# Mutating a minibinder against RecX

The target is the regulatory protein RecX from Bacteroidaceae.

Target sequence: MAYISRAGGNAKKKLSESEAYTRLSALCAVAEYCTADMLKKMEKWELPEGAEERIMDRLKAEKFIDEQRYARAFVRDKFRYNHWGRKRIGLELGMKGIDKNVCLDALEEIDEEEYTSMLKQLIESKKKTVKGKTPYEVKMKLMRFAAGRGFEPAEISRCLDCGDIWEE

Starting minibinder: MVFVPRYDVEMSPDELVALLFREDQAIFEMGRQVEENPGVSDEARELVAQLVRSAKRRIARELRRRFDGYAPDEQELVREYLEALD

Predicted starting complex, target first:
């Protein structure tokens, strides 16, 4: 039979529409959230009928939630601190339900020189540990590594064909 | 005339965060504007980031100071805020 602690402890906390809005807006004030994040948080609560939609509409209208702003922050964070390429960042944004055009716009704001420099640095660092019997085998391992980070094959190829990486 | 809210009334975690955010609203708005403007210099971006971090630390400090006085469900909310404030 069902575990008693789950039945006895799993009743959703009831919140008024005003209490829920106050909490969500306060969270949005100190961190960036997308629509999916807010929906997930509201799933924890028992809310009046229609409150979820009204709260979401209000959060968006008052700019507590802005999907474009969210996407830009996510792109900057994942590129600069996690060293992800555009393909991986775009995939993650898509899984969060962010509109494709919003994702593309945010990804285009990555400075191209900075993007190329990051990719080059990643490949140079990886080259120090990769093993291969031929230069071609090493090149293919580096390509797989960078593709796994979400970088585009064309960008990787251009980087690998640059003489600077092979200088000793 | 500038309205200055008082802290002498016990406030829920939600109310406290909202109040302290409002007091530093210009700093948080500046942080958002820097995020939206790729032309801002690295130096200006770092200065604004420092101001935002300081404002967030102030909110976190006030929540921690009151933590033991909150009910258990409010303590869980404070933990969520502290995670968001990073």
């Amino acid at each position: 039979m069902a575990y008693i602690s789950r039945a006895g402890g799993n009743a959703k906390k009831k919140l008024s529409e005003s209490e829920a809005y106050t909490r969500l807006s306060a969270l949005c004030a100190v961190a960036e959230y997308c629509t999916a994040d807010m929906l997930k948080k509201m799933e924890k609560w028992e809310l009046p009928e229609g409150a979820e939609e009204r709260i979401m509409d209000r959060l968006k209208a008052e700019k507590f939630i802005d999907e474009q702003r969210y996407a830009r922050a996510f792109v900057r964070d994942k590129f600069r601190y996690n060293h992800w390429g555009r393909k991986r960042i775009g995939l993650e944004l898509g899984m969060k339900g962010i509109d494709k055009n919003v994702c593309l716009d945010a990804l285009e704001e990555i400075d191209e020189e900075e993007y190329t420099s990051m990719l080059k640095q990643l490949i140079e660092s990886k080259k120090k540990t990769v093993k291969g019997k031929t230069p071609y085998e090493v090149k293919m391992k580096l390509m797989r590594f960078a593709a796994g980070r979400g970088f585009e094959p064309a960008e990787i190829s251009r980087c690998l064909d640059c003489g600077d990486i092979w200088e000793e | 005339m500038v309205f200055v809210p008082r802290y002498d009334v016990e406030m829920s975690p939600d109310e406290l965060v909202a109040l302290l955010f409002r007091e530093d609203q210009a700093i948080f708005e500046m942080g958002r504007q820097v995020e939206e403007n790729p032309g801002v210099s690295d130096e200006a971006r770092e200065l604004v980031a420092q101001l935002v971090r300081s404002a967030k630390r102030r909110i976190a400090r006030e929540l921690r100071r009151r933590f033991d006085g909150y009910a258990p469900d409010e303590q869980e909310l404070v933990r969520e805020y502290l995670e968001a404030l990073d």

All structures and binding effects described here are computed predictions, and none is a laboratory measurement.

## Binder helices 3 and 1

Suppose the binder's Leu85 is mutated to Val. Would that be an upgrade for binding?

No, the prediction is a downgrade. The mutation puts a shorter, beta-branched side chain at the end of helix 3. Neither version has a reliably modelled position on RecX, so no contact explains the loss. The starting design remains the reference, the best design so far.

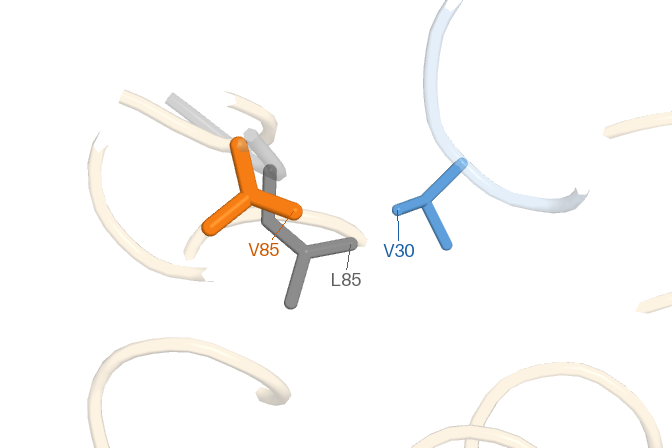
Binder Leu85 to Val beside target Val30, with the old side chain gray, the new one orange and target residues blue. These views use one predicted model apiece and draw its polar contacts as dashes; the description keeps to bonds found in a majority of the models.

Is the Glu80 to Ile candidate worse at binding than the reference?

Yes, it is predicted to be worse. Binder helix 3 trades a negative charge for a hydrocarbon that cannot form salt bridges. The charge may matter, but both complexes are too uncertain to identify a partner for it. Glu80 stays.

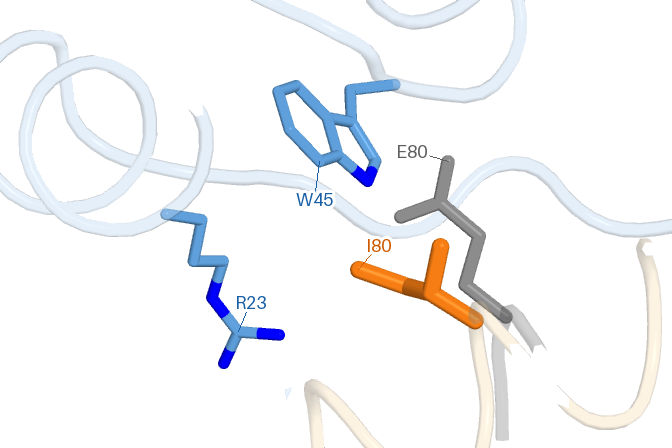
Binder Glu80 to Ile with target Arg23 and Trp45, the old binder superimposed on the new pose.

What about Val17 to Leu in binder helix 1? Is it worth making?

Probably not, as binding is predicted to fall. Leucine keeps the position hydrophobic while adding a little length. With no dependable pose before or after, the cause is unclear, and the mutation is dropped.

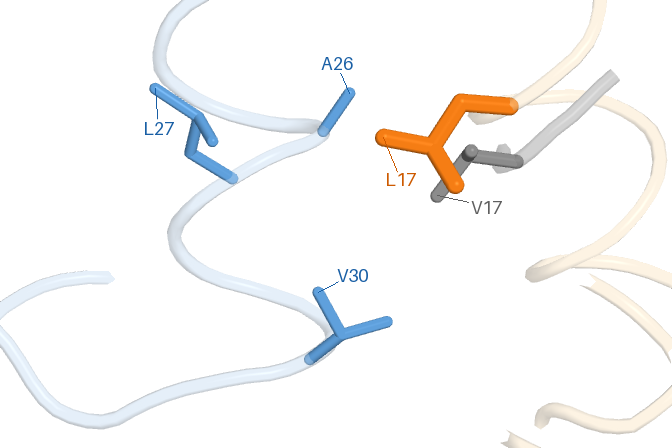
Binder Val17 to Leu near target Ala26, Leu27 and Val30.

Would a candidate with Val17 to Arg bind more weakly than the reference, or more strongly?

More weakly, the prediction says. The binder's placement is still unresolved. Arginine and leucine differ in charge but are both larger than valine, so this spot on helix 1 may have little spare room. Val17 is kept.

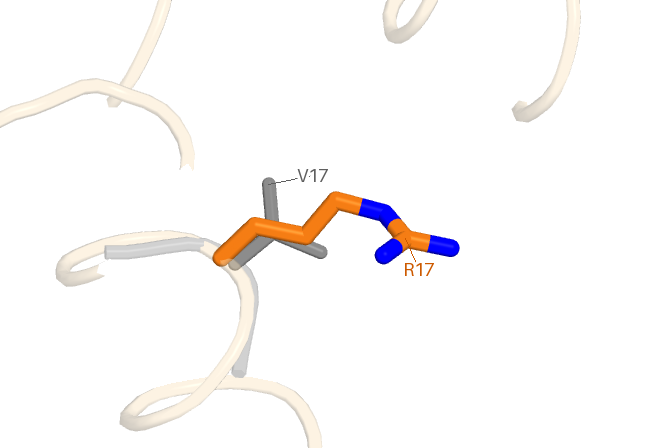
Binder Val17 to Arg, with the old binder overlaid on the new pose and no target residue close enough to draw.

## Binder helix 2 and its neighbors

Does Lys56 to Trp increase binding, decrease it or leave it unchanged?

It decreases predicted binding. A flexible, positive side chain on binder helix 2 becomes a bulky aromatic ring. Neither design settles convincingly on RecX, so the loss cannot be traced to a contact. The reference keeps Lys56.

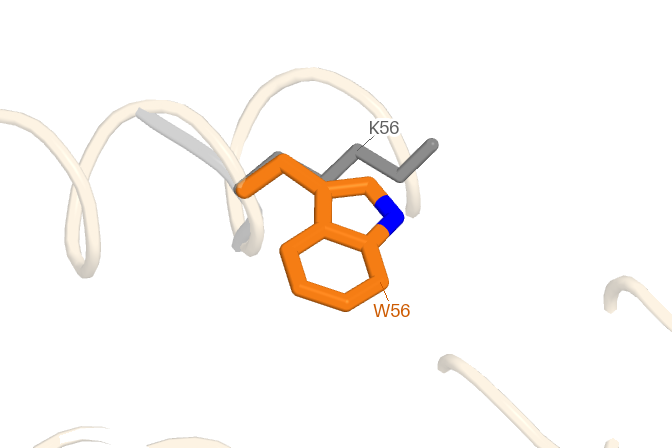
Binder Lys56 to Trp, with the old binder aligned to the new pose and no target residue within drawing range.

Is the binder improved by Glu36 to Tyr together with Ala84 to Val?

It appears not, since computed binding worsens. Helix 1 loses a charge and helix 3 gains bulk. The poses are unreliable and the mutations arrive together, so neither can be singled out. Both are set aside.

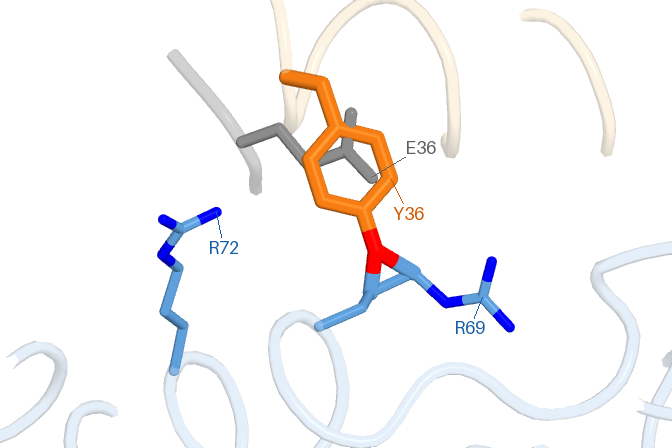
Binder Glu36 to Tyr near target Arg69 and Arg72.

Would mutating Ala84 to Trp be an upgrade?

No, it is modelled as a downgrade. Binder helix 3 exchanges a methyl group for the largest side chain available. Crowding is a plausible cause, though no trustworthy pose exists to confirm it. Ala84 stays.

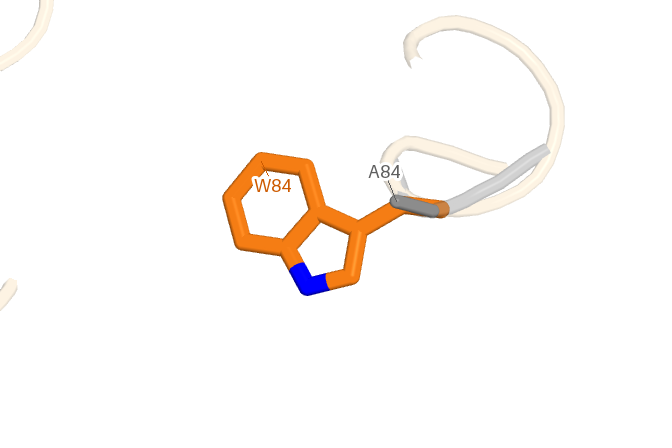
Binder Ala84 to Trp, with the old binder superimposed on the new pose and no target residue near enough to show.

## Along binder helix 1

Does the Phe28 to Gly candidate bind worse than the reference?

Yes, according to the prediction. Glycine removes the binder's aromatic ring and tends to loosen a helix. The ring may be useful for packing, but that is an inference, as both poses are uncertain. Phe28 is retained.

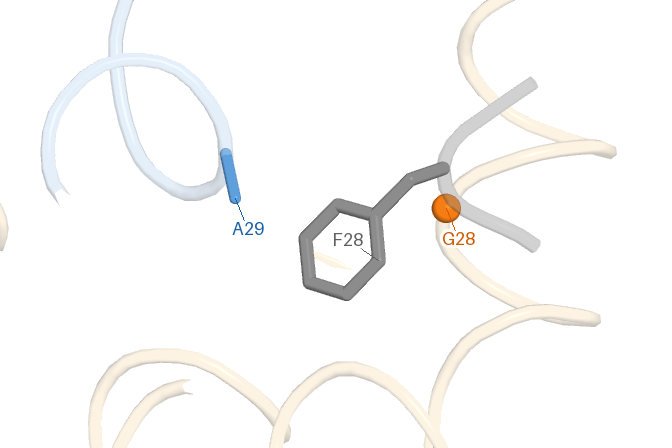
Binder Phe28 to Gly beside target Ala29.

Is it worth combining Phe21 to His with Glu35 to Thr?

Not for binding, where little change is expected. Helix 1 receives a more polar ring at one site and loses a negative charge at the other, and the binder still has no clear placement. The effects could be small or could cancel. Neither mutation is carried forward.

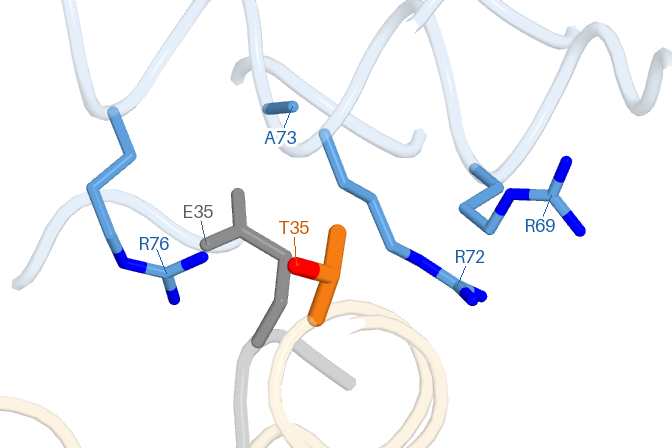
Binder Glu35 to Thr with target Arg69, Arg72, Ala73 and Arg76.

Would Glu29 to Arg make binding weaker or stronger?

Stronger, by the prediction. With this charge reversal on helix 1, the binder can be placed on RecX with some confidence for the first time. Yet binder Arg29 makes no lasting contact with the target, so direct contacts do not explain the gain. It may act through the binder's own fold or charge distribution. This candidate becomes the reference.

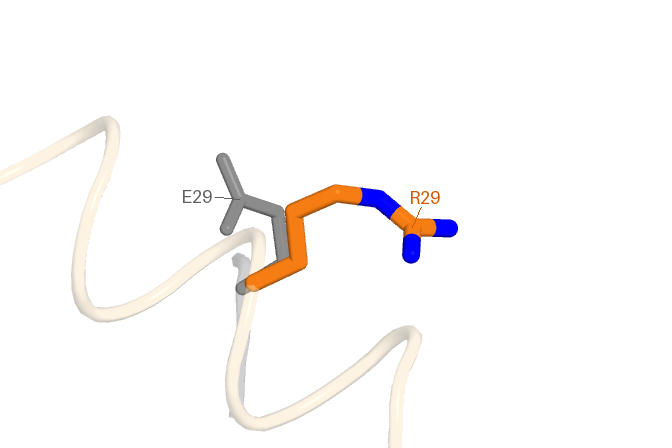
Binder Glu29 to Arg, with no target residue close enough to draw.

How does Phe28 to Met affect binding: up, down or not at all?

Predicted binding goes sharply down. Binder Phe28 only grazes target Ala29 in the reference, but with methionine the whole pose becomes uncertain. Since glycine also fares poorly here, the rigid ring may supply a shape that neither replacement can, possibly supporting the binder itself. Phe28 stays.

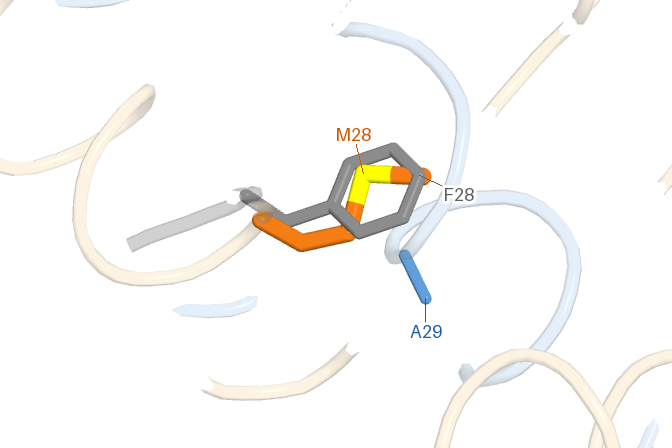
Binder Phe28 to Met next to target Ala29.

## The surface around target Ala29 and Val30

Does the binder benefit from Glu46 to Gln plus Ile59 to Tyr?

It appears not, and the predicted loss is large. Both sites lie on binder helix 2. In the reference, Glu46 brushes target Tyr81 and Ile59 lightly touches target Val30, while the candidate has no dependable pose. The lost charge, the added bulk or both could be responsible. The pair is discarded.

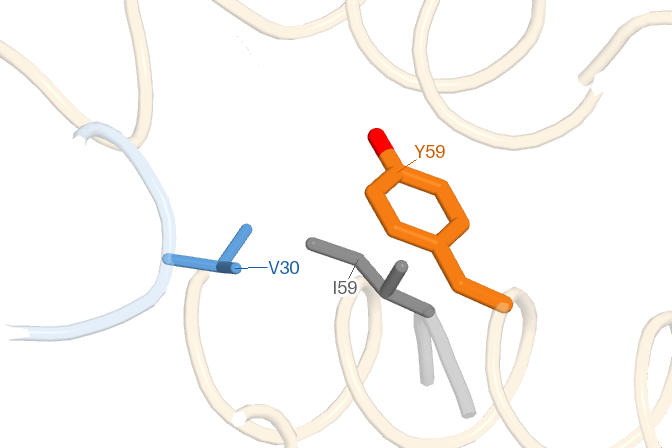
Binder Ile59 to Tyr near target Val30.

Suppose Lys56 is mutated to Glu. Is that an upgrade?

No, the prediction is a severe downgrade. From binder helix 2, Lys56 donates a hydrogen bond to the backbone of target Val30. Glutamate's carboxylate cannot do this, and the pose is no longer reliable. Together with the tryptophan result, this suggests a need for a slender, flexible donor. Lys56 is kept.

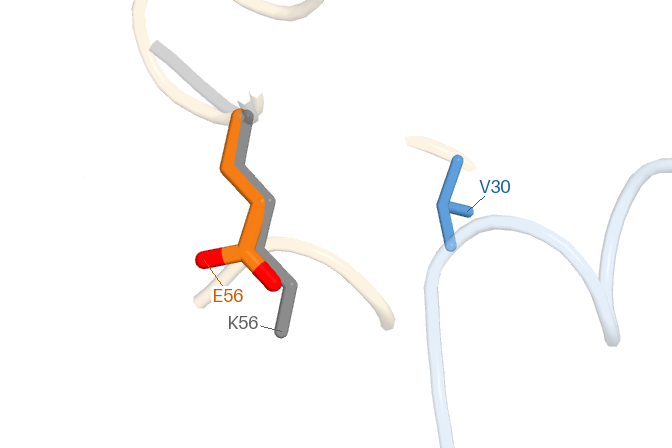
Binder Lys56 to Glu by target Val30, with the candidate laid onto the earlier design's pose.

Is the Ala84 to Glu candidate a poorer binder than the reference?

Yes, it is predicted to be much poorer. Ala84 on binder helix 3 lies in light contact with target Val30, Ala31 and Tyr33, and with glutamate the placement becomes doubtful. A charge would suit this largely nonpolar patch badly. Tryptophan also loses ground, as does the pair containing valine, so limited space is the likelier common cause. Ala84 remains.

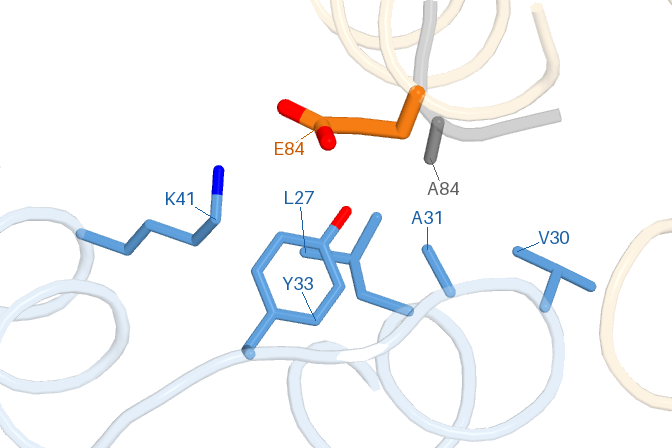
Binder Ala84 to Glu among target Leu27, Val30, Ala31, Tyr33 and Lys41.

What about Phe21 to Val? Is that worthwhile?

Probably, yes: a large gain in binding is predicted. Both side chains rest against target Ala29 from binder helix 1, so the contact partner alone does not explain it. A compact hydrophobic group may let the surfaces fit together better than a ring does. That would be consistent with histidine, another ring, bringing no gain, although it comes paired with a second mutation in an earlier design. The Val21 candidate is the new reference.

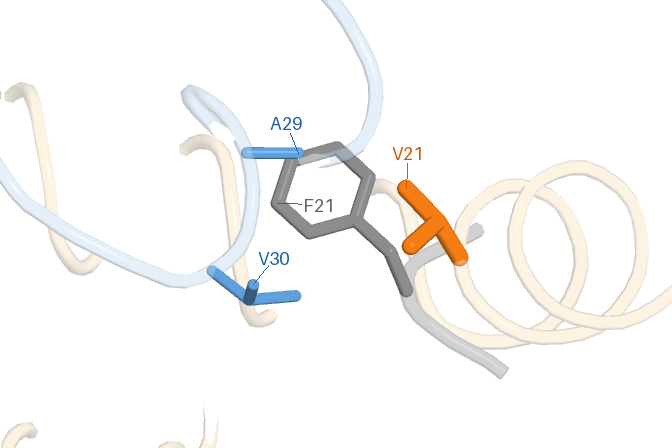
Binder Phe21 to Val with target Ala29 and Val30.

## The patch by target Arg23 and the binder's N-terminal loop

Would Pro13 to Ala combined with Leu77 to Val bind more weakly or more strongly?

More strongly, the modelling suggests. Binder position 13, on helix 1, has no persistent target contact as either residue. On helix 3, Val77 lies against target Arg23, as Leu77 does in the reference. Alanine could alter the start of its helix, or valine could fit better against the arginine's long side chain, but the credit cannot be divided. Both mutations join the reference.

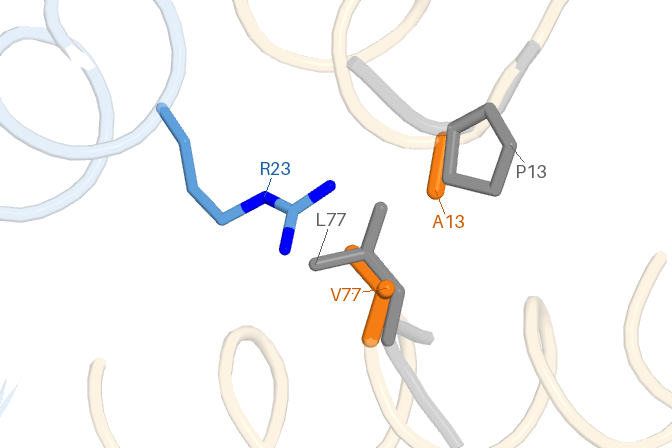
Binder Leu77 to Val and Pro13 to Ala, with target Arg23.

Does Tyr81 to Phe raise binding, lower it or leave it alone?

Predicted binding is essentially unchanged. Tyr81 on binder helix 3 sits against target Ala26 and Leu27, and phenylalanine keeps those contacts while also reaching Val30. Elsewhere, binder Phe28 gains packing against target Ala29 and binder Arg32 against target Phe64, while binder Val21 loses its contact with Ala29. These shifts may offset each other, and the hydroxyl seems dispensable. The reference keeps Tyr81.

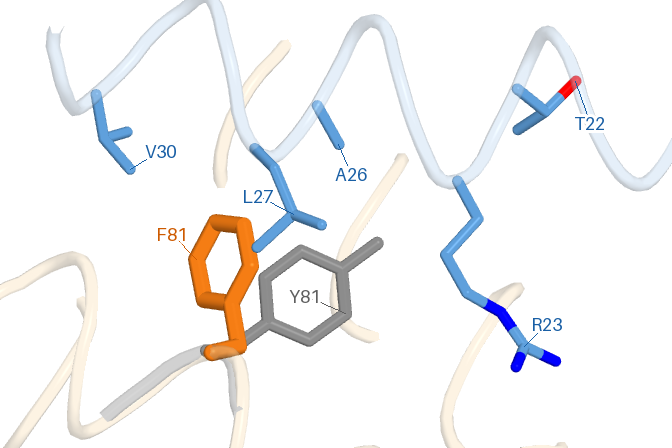
Binder Tyr81 to Phe with target Thr22, Arg23, Ala26, Leu27 and Val30.

Is the binder improved by Val4 to Pro?

It appears not, as computed binding hardly moves. Neither residue in this N-terminal loop holds a steady contact with RecX, which may be why proline's rigidity makes little difference. Val4 stays.

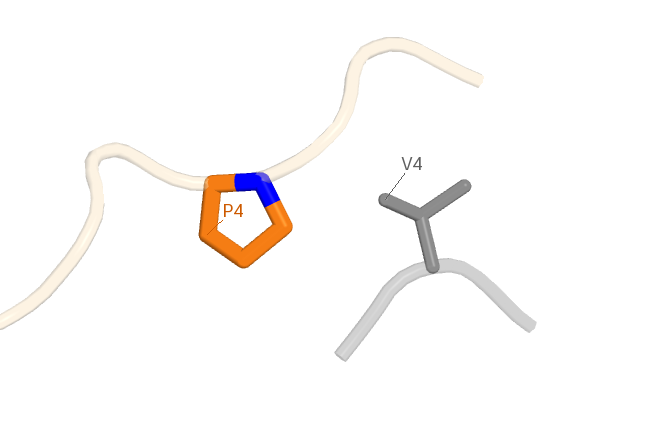
Binder Val4 to Pro, with the old binder overlaid on the new pose and no target residue near enough to draw.

## What the predictions favor against RecX

The best design overall carries Pro13 to Ala, Phe21 to Val, Glu29 to Arg and Leu77 to Val. It is predicted to bind far better than the starting design, and its interface is modelled with confidence.

Final sequence: MVFVPRYDVEMSADELVALLVREDQAIFRMGRQVEENPGVSDEARELVAQLVRSAKRRIARELRRRFDGYAPDEQEVVREYLEALD

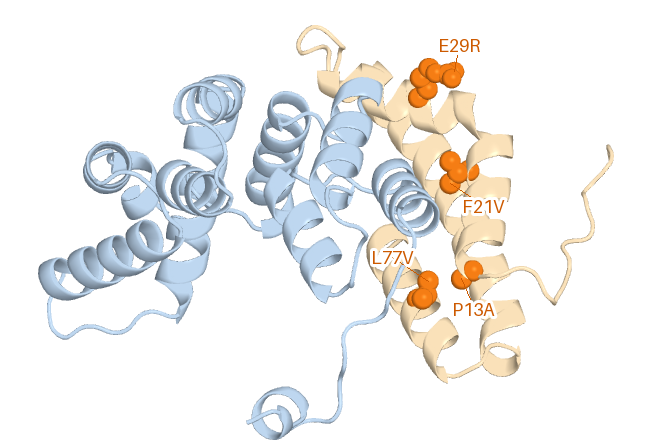
The whole final complex, with the target pale blue, the binder pale orange and the side chains that differ from the start as orange spheres.

The predictions favor close nonpolar packing over target Ala26, Leu27, Ala29 and Val30. Binder Val21 meets Ala29, Phe28 and Leu85 cover Val30, and Tyr81 lies on Ala26 and Leu27, with Val77 against target Arg23 nearby. The preferred binder side chains are a compact hydrophobe at 21, aromatic rings at 28 and 81, leucine over valine at 85, and lysine at 56 to hydrogen-bond with the backbone of target Val30.

Around this patch, the modelled interface pairs binder acids with the target's positive charges. Salt bridges run from binder Asp14 to target Arg23, Glu35 to Arg76, Glu36 to Arg69, Asp42 to Arg80, Asp73 to Lys13, and Glu80 to Lys41 and Lys44. Of these acids, only Glu80 is tested alone, so the others rest mainly on the structure. The match is imperfect: binder Arg32, Arg45 and Glu36 sit near like charges on target Arg69, Arg76 and Asp66, respectively. Arginine is also favored at binder position 29, despite lacking a steady contact.

The predictions argue against enlarging binder Val17 or Ala84, removing the ring of Phe28, replacing Lys56 with an acid or a bulky aromatic, and trading the charge of Glu80 for a hydrophobic side chain.